Nanobody edits against a bacterial DUF1858 domain-containing protein

The surface this nanobody covered on its target, a bacterial DUF1858 domain-containing protein, was a loop bearing a proline and a tryptophan, flanked by an acidic patch and a helix of mixed charge. All structures and binding effects here came from computation, and none from experiment.

Target sequence: MITRDMEIEDLAQDYPKAIGLLMKKGIVCIQCGTPIWGTLEDVARRKGVEDVDTLVAELNEALSEEN

Starting nanobody: QVQLVESGGGLVQAGDSLRVSCAGSGFTFSDYYVGWFRQAPGKEREFVASINTNGNEYYADSVRGRFTISRDNAESMMYLQMNSLKPEDTAVYYCAADLVGRDYSSGYYGEIYWGQGTQVTVSS

Computed backbone of the complex, before any changes:
């Protein structure tokens, strides 16, 4: 279960599909040439996401569909 | 003044090991995320490894199992142990640091610190 307080790098290790969705949304670029440190909320808000709760819900729903 | 200085680069043969170091000064090292990046000639800089203040490590897929990151907060040092080196590991290696718990409401952009880089060359 993904939460807004998860560190992005922990998310990348534990939930690779979720990080792929964040990359498609332009919110993160994991393993790229600049650091992307902080929580999911921190990074999302930096990119102009106002409704972090909806983002988290979308990510968790996408993980359920993998079952 | 915050500074990061890399050292320990050099010329080695494929299959060799090498340890590069990053010395931090002018800040409380334990308050920062730290990590390694690299840039090969004609390529964009890429992530190599990072370690948070709790000791959690994250690696690029291309180095996982061969490289080990560590930090020594008491000595303000970060290390990258590089084993089983390959010619494609040839690059300038940079250390980077960013403050843990940064207040994003205060304009934190552009505060990531970078070292000058140390050259690692792996001959086939």
């Amino acid at each position: 279960m993904i939460t807004r307080d998860m560190e992005i790098e922990d998310l990348a290790q534990d939930y690779p599909k979720a990080i792929g969705l964040l990359m498609k949304k332009g919110i993160v670029c994991i393993q790229c040439g600049t650091p992307i440190w902080g929580t999911l909320e921190d990074v999302a808000r930096r990119k102009g996401v106002e409704d972090v709760d909806t983002l988290v819900a979308e990510l968790n729903e996408a993980l359920s569909e993998e079952n | 003044q915050v500074q990061l200085v890399e050292s320990g680069g050099g010329l080695v043969q494929a299959g060799d090991s090498l340890r590069v170091s990053c010395a931090g000064s002018g800040f409380t090292f334990s308050d920062y995320y730290v990590g390694w990046f690299r840039q090969a000639p004609g390529k964009e800089r890429e992530f190599v490894a990072s370690i948070n203040t709790n000791g959690n490590e994250y690696y690029a897929d291309s180095v996982r199992g061969r490289f080990t990151i560590s930090r020594d907060n008491a000595e303000s040092m970060m290390y990258l142990q590089m084993n089983s080196l390959k010619p494609e590991d040839t690059a300038v290696y940079y250390c980077a640091a960013d403050l843990v718990g940064r207040d994003y409401s205060s304009g934190y952009y552009g505060e990531i610190y970078w070292g000058q880089g140390t050259q690692v060359t792996v001959s086939s």

Numbering runs sequentially along each chain, with no antibody scheme. At the start, the binder's framework residues F37, R45, F47 and W114 met the target's loop from Q31 to P35. Binder Y33, S50 and Y58 faced the acidic patch around target E7 and E9, while CDR3 reached target P35, W37, D42 and R46. Every edit was made to the binder, on the best design so far, called the baseline.

Trial 1, G35R+A97M, made binding less likely by the model. Binder G35 in CDR1 and A97 in CDR3 had only grazed target W37, and the variant had no reliable placement on the target. Two long side chains may have crowded the tryptophan, though neither was tested alone.

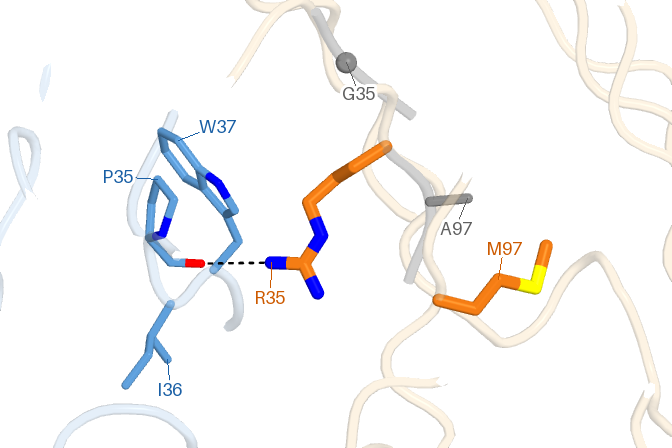
G35R+A97M near target P35, I36 and W37, with old side chains in gray, new ones in orange and target residues in blue. Each close-up shows one of several predicted models, with close polar atoms joined by dashes; only those that persist from model to model count as bonds in the text.

In trial 2, S50G+Y108R was also less likely to bind, by the model. Binder S50 in CDR2 had hydrogen-bonded to target E9 and rested against W37, whereas Y108 in CDR3 had no consistent partner. No dependable complex emerged. Glycine lacks the hydroxyl that suited E9, a plausible cost, but the added arginine could also have mattered.

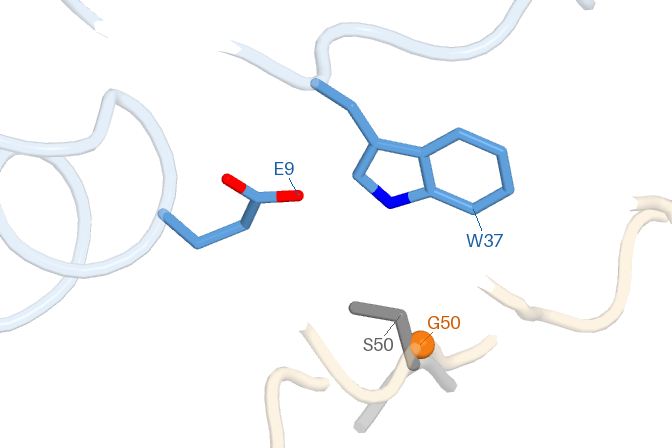
S50G beside target E9 and W37.

Trial 3 combined N56F+D98E+Y109A, and the model judged it less likely to bind. Binder N56 had brushed target D10, D98 had lain against W37, and Y109 against R46. The variant's position was uncertain. A phenyl ring offers little to a carboxylate, glutamate needs more room than aspartate, and alanine cannot cover an arginine, so any of the three could have contributed.

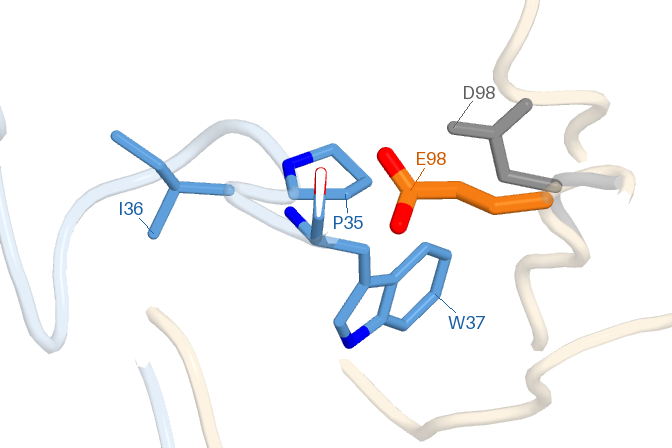
D98E, overlaid on the earlier pose, near target P35, I36 and W37.

With Y33L+Y104A+Y108T in trial 4, the predicted likelihood of binding fell. Binder Y33 in CDR1 had hydrogen-bonded to target E7 while lying against E7 and W37, and Y104 in CDR3 had leaned on D42. The model found no convincing arrangement without these tyrosines and Y108. Leucine cannot donate a hydrogen bond, which made Y33L a reasonable suspect.

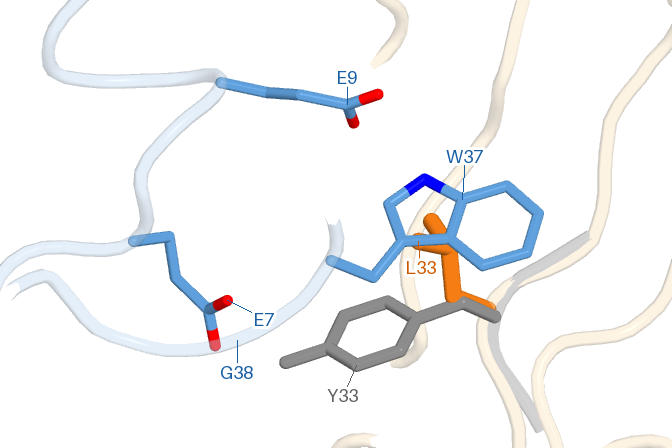
Y33L, overlaid on the earlier pose, with target E7, E9, W37 and G38.

Trial 5, Y104F+Y109T+I112L, was less likely to bind in the model. These CDR3 positions had touched target D42, R46 and P35, respectively, and the variant could not be placed with confidence. Two edits were conservative, while threonine removed the ring beside R46. That was perhaps the larger disturbance, but the trial did not separate them.

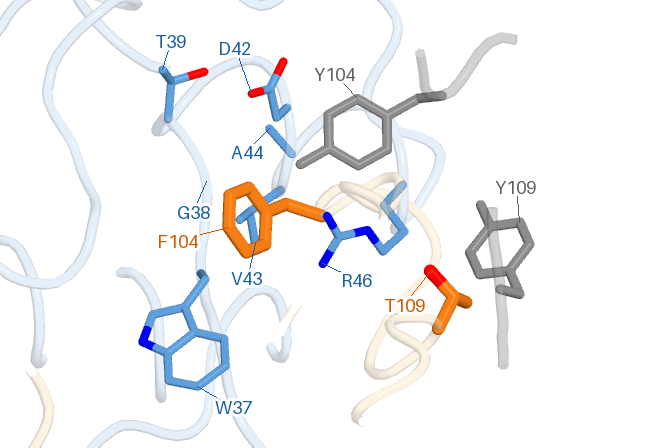
Y104F+Y109T, overlaid on the earlier pose, near target W37, D42 and R46.

The model rated S50L+Y109F, trial 6, less likely to bind. Both edits removed a hydroxyl, and the binding geometry became uncertain. Phenylalanine kept a ring for target R46, but leucine put a bulkier, nonpolar group where serine had bonded to E9. Together with trial 2, this suggested a need for a small polar residue at binder position 50, although both trials carried a second edit.

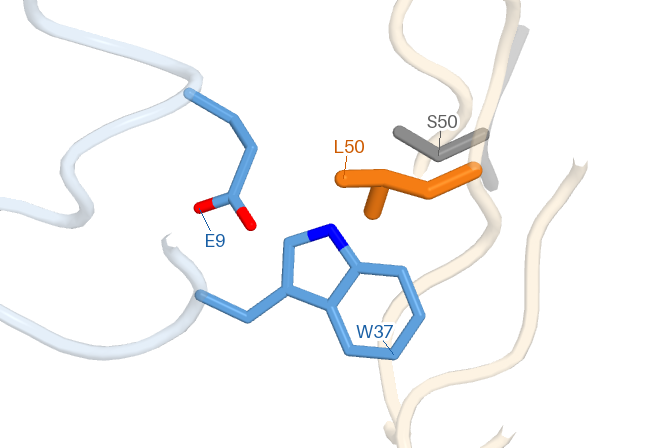
S50L beside target E9 and W37.

Trial 7 tested V100P alone, and binding became less likely by the model. Binder V100 in CDR3 had made no lasting contact, yet the variant had no trustworthy pose. The contacts did not explain this. Proline restricts the backbone and may have disturbed the loop in this sequence.

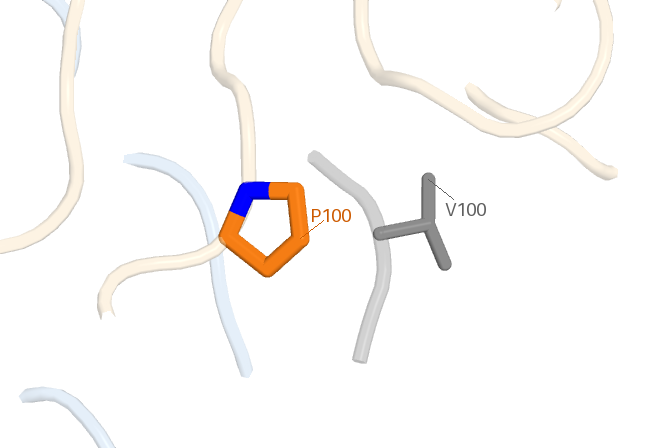
V100P, overlaid on the earlier pose, with no target residue close enough to draw.

In trial 8, Y33M+G35F+E57H lowered the modelled chance of binding. Binder Y33 had engaged target E7 and W37, while G35 had only skimmed W37 and E57 had skimmed Q13. No clear complex was predicted. Methionine gave up the hydroxyl for E7, and phenylalanine added bulk near W37, either of which could have hurt. None of the edits so far was kept.

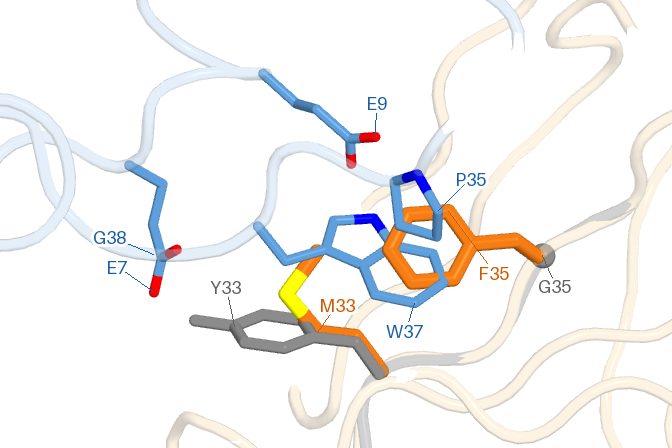
Y33M+G35F, overlaid on the earlier pose, near target E7, P35 and W37.

Trial 9, N56K+I112V, was more likely to bind, by the model. At binder position 56 in CDR2, asparagine's faint contact with target D10 became a salt bridge from lysine. Valine at 112 still sat against P35, as isoleucine had. A long, positive side chain suits this acidic patch, so the lysine was the likelier cause, though it was not isolated. Both edits entered the baseline.

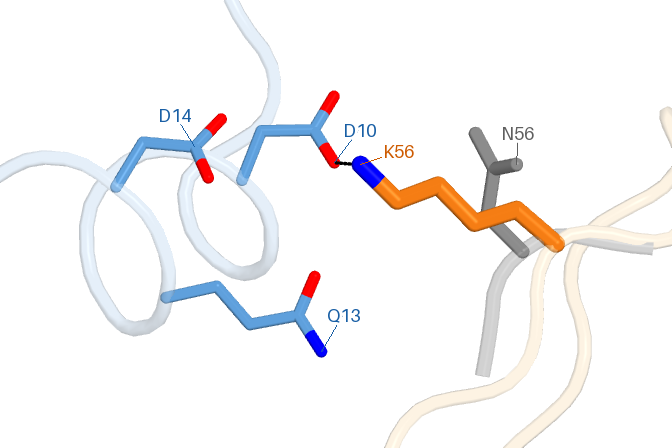
N56K with target D10, Q13 and D14.

Y108A, in trial 10, left the predicted likelihood of binding about the same. Neither tyrosine nor alanine held a stable contact, suggesting that this ring was dispensable. Elsewhere, binder R102 came close to target R46, a potentially unfavorable meeting of positive charges. The edit was not kept.

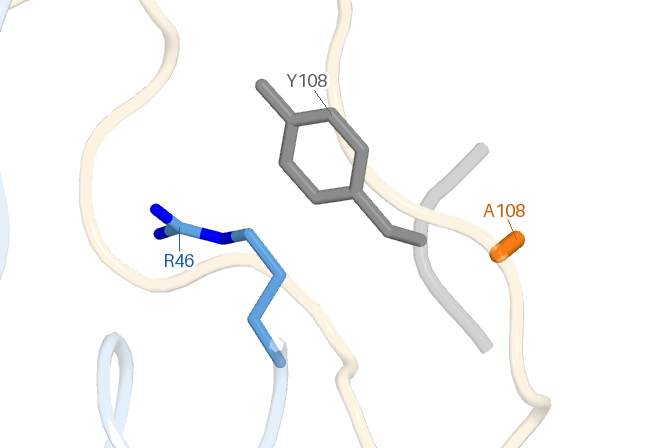
Y108A near target R46.

Trial 11, Y33L+V34M+Y108T, was far less likely to bind, by the model. In this baseline, binder Y33 bonded to target E7 and lay against E7, W37 and G38, while V34 scarcely reached W37. The variant lost any reliable pose. Since position 108 had just tolerated alanine, suspicion fell mainly on the two CDR1 edits.

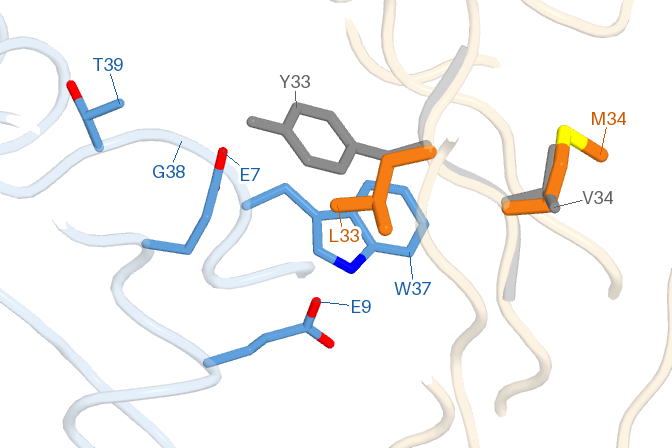
Y33L+V34M, overlaid on the earlier pose, near target E7, W37 and G38.

For trial 12, R102Y+V112T, the model made binding more likely. Binder R102 had been in marginal contact with target D42, and tyrosine found no regular partner. Threonine stayed against P35. Other CDR3 contacts changed: V100 settled on target W37 and the backbone of G110 hydrogen-bonded to R46, while Y104 left target D42 and R45. The gain may have come from this rearrangement or from removing a positive charge near R46. The pair became part of the baseline.

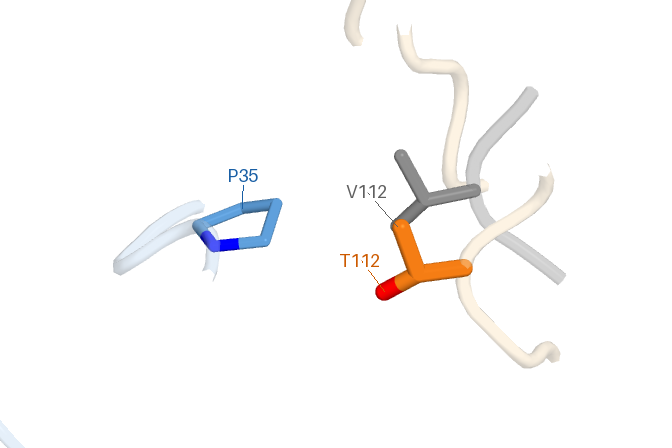
V112T beside target P35.

Trial 13 applied T112V, and the design was more likely to bind again, by the model. Both residues touched target P35 and are similar in shape, but valine has a methyl where threonine has a hydroxyl, which probably suited the nonpolar proline ring better. Valine was kept. The new baseline differed from that of trial 9 only by R102Y, so that edit had helped despite making no steady contact itself.

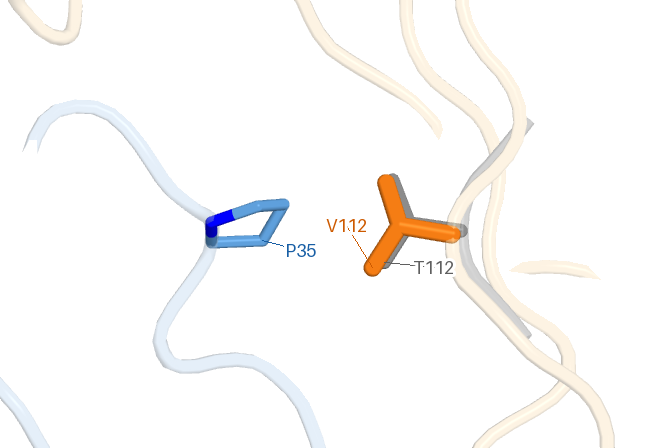
T112V beside target P35.

In trial 14, L99N+V100P+G101K raised the modelled likelihood of binding. Binder G101 had hardly reached target D42, and lysine formed a salt bridge with it. Position 100 went from touching W37, G38 and D42 to touching only D42. N99 grazed R46 where leucine had no consistent contact, and binder Y109 lost its contact with target R45. The charge pair was the most evident explanation, but no edit was isolated. Proline had hurt in trial 7, so its effect may have depended on its neighbors, or been outweighed here. All three edits were carried forward.

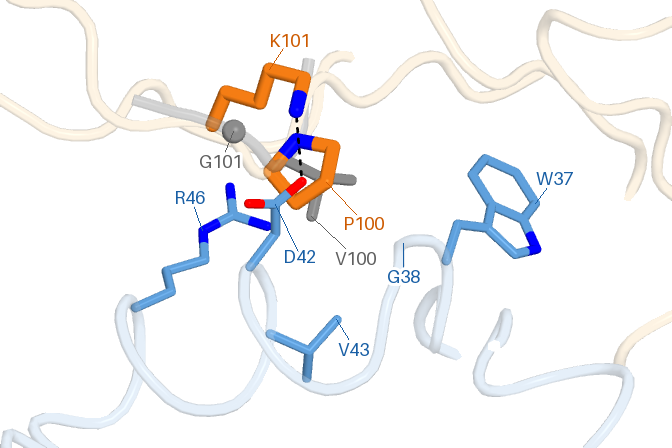
V100P+G101K near target W37, G38, D42 and R46.

Trial 15, Y33L+Y109S, left the design much less likely to bind in the model. It removed the binder's ring against target E7, W37 and G38 along with its ring against R46, and no credible pose remained. The added salt bridges apparently could not make up for the combined loss.

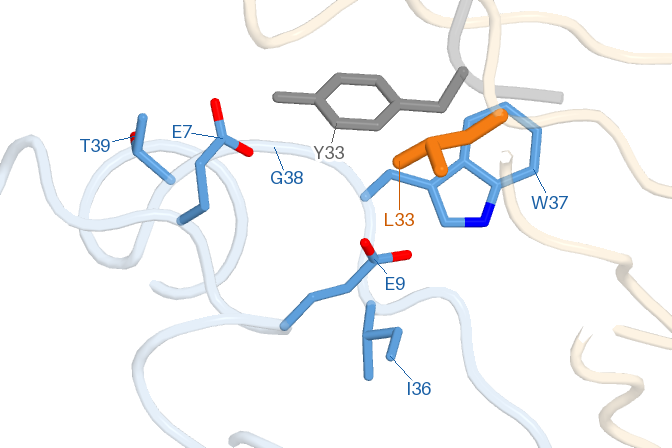
Y33L with target E7, E9, W37 and G38.

By the model, Y33M+Y58P in trial 16 was far less likely to bind. Besides Y33, it replaced binder Y58 in CDR2, which had stretched across target E9, D10 and Q13 and hydrogen-bonded to D10. The variant had no well-defined placement. Neither replacement can donate a side-chain hydrogen bond to the acidic patch, and proline may also have distorted the binder's strand.

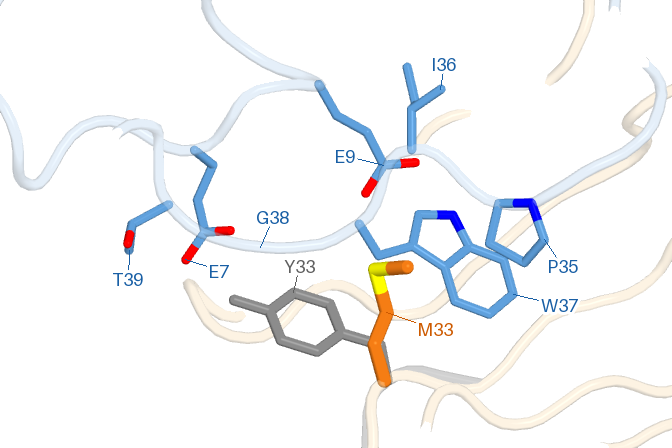
Y33M, overlaid on the earlier pose, near target E7, W37 and G38.

Trial 17, Y58N+P100V, sharply reduced the predicted chance of binding. Binder N58 touched and hydrogen-bonded to target E9, but lacked tyrosine's contacts with D10 and Q13. V100 lay against W37 and G38 instead of D42, and binder Y109 regained target R45. Valine at 100 had served in earlier baselines, so the narrower coverage at 58 seemed the likelier cause, though the reversion may have contributed.

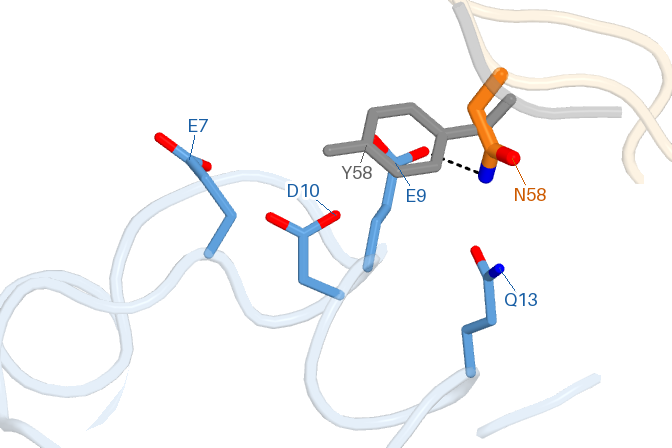
Y58N with target E7, E9, D10 and Q13.

Y33T+G35N+Y109V, trial 18, was far less likely to bind according to the model, which could not settle on a pose. Threonine retained a hydroxyl at binder position 33 but probably lacked the reach for target E7 and the breadth for W37. Asparagine added bulk near W37, and valine removed the ring beside R46. Their separate effects remained unknown.

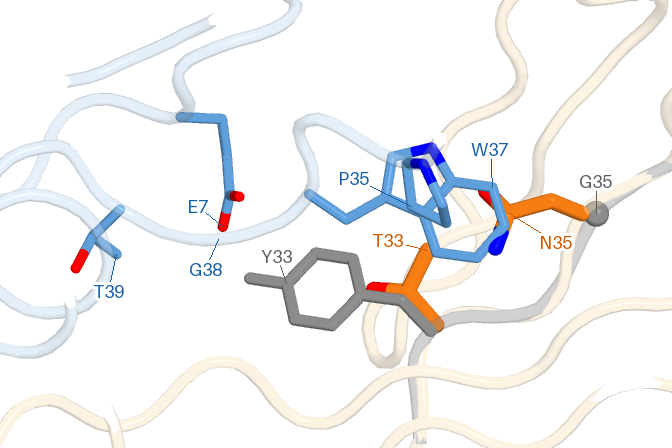
Y33T+G35N, overlaid on the earlier pose, near target E7, P35 and W37.

The best design overall came from trial 14 and carried N56K+L99N+V100P+G101K+R102Y+I112V relative to the start. By the model it was far more likely to bind than the starting nanobody, and its interface was predicted with confidence.

Final nanobody: QVQLVESGGGLVQAGDSLRVSCAGSGFTFSDYYVGWFRQAPGKEREFVASINTNGKEYYADSVRGRFTISRDNAESMMYLQMNSLKPEDTAVYYCAADNPKYDYSSGYYGEVYWGQGTQVTVSS

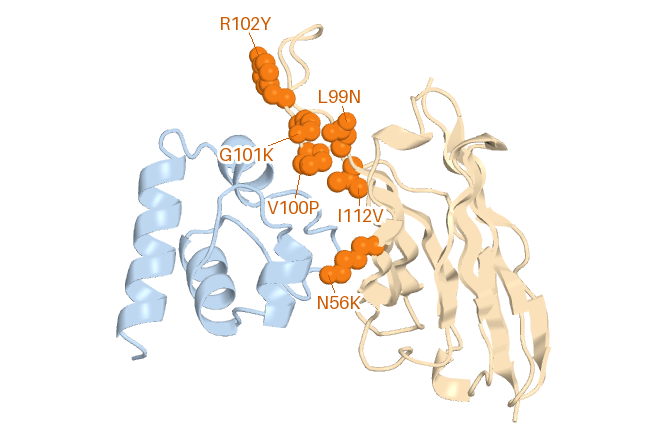
The final complex, with the target in pale blue, the binder in pale orange and side chains that differ from the start as orange spheres.

The predictions favored a binder that enclosed the target's central loop and met the charges on either side. Target P35 was covered by binder F37, V112 and W114, with nonpolar valine preferred to threonine at 112. Target W37 was surrounded by binder Y33, F37, S50, A96 and D98, and binder R45 hydrogen-bonded to the backbone of target G33.

On the acidic patch, the favored side chains were hydrogen-bond donors of suitable reach: binder Y33 for target E7, the small S50 for E9, and Y58 and K56 for D10. On the opposite helix, binder K101 paired with target D42, while target R46 took a salt bridge from binder D98, a backbone hydrogen bond from G110 and contact from Y109. Tyrosine was preferred to arginine at binder position 102, and position 108 tolerated alanine.

The predictions argued against replacing binder Y33, S50, Y58 or Y109, or enlarging G35. Every variant that did so fared worse, although each carried other edits too. They also argued against treating proline at 100 as useful alone, since it was favored only alongside N99 and K101 in an already improved design.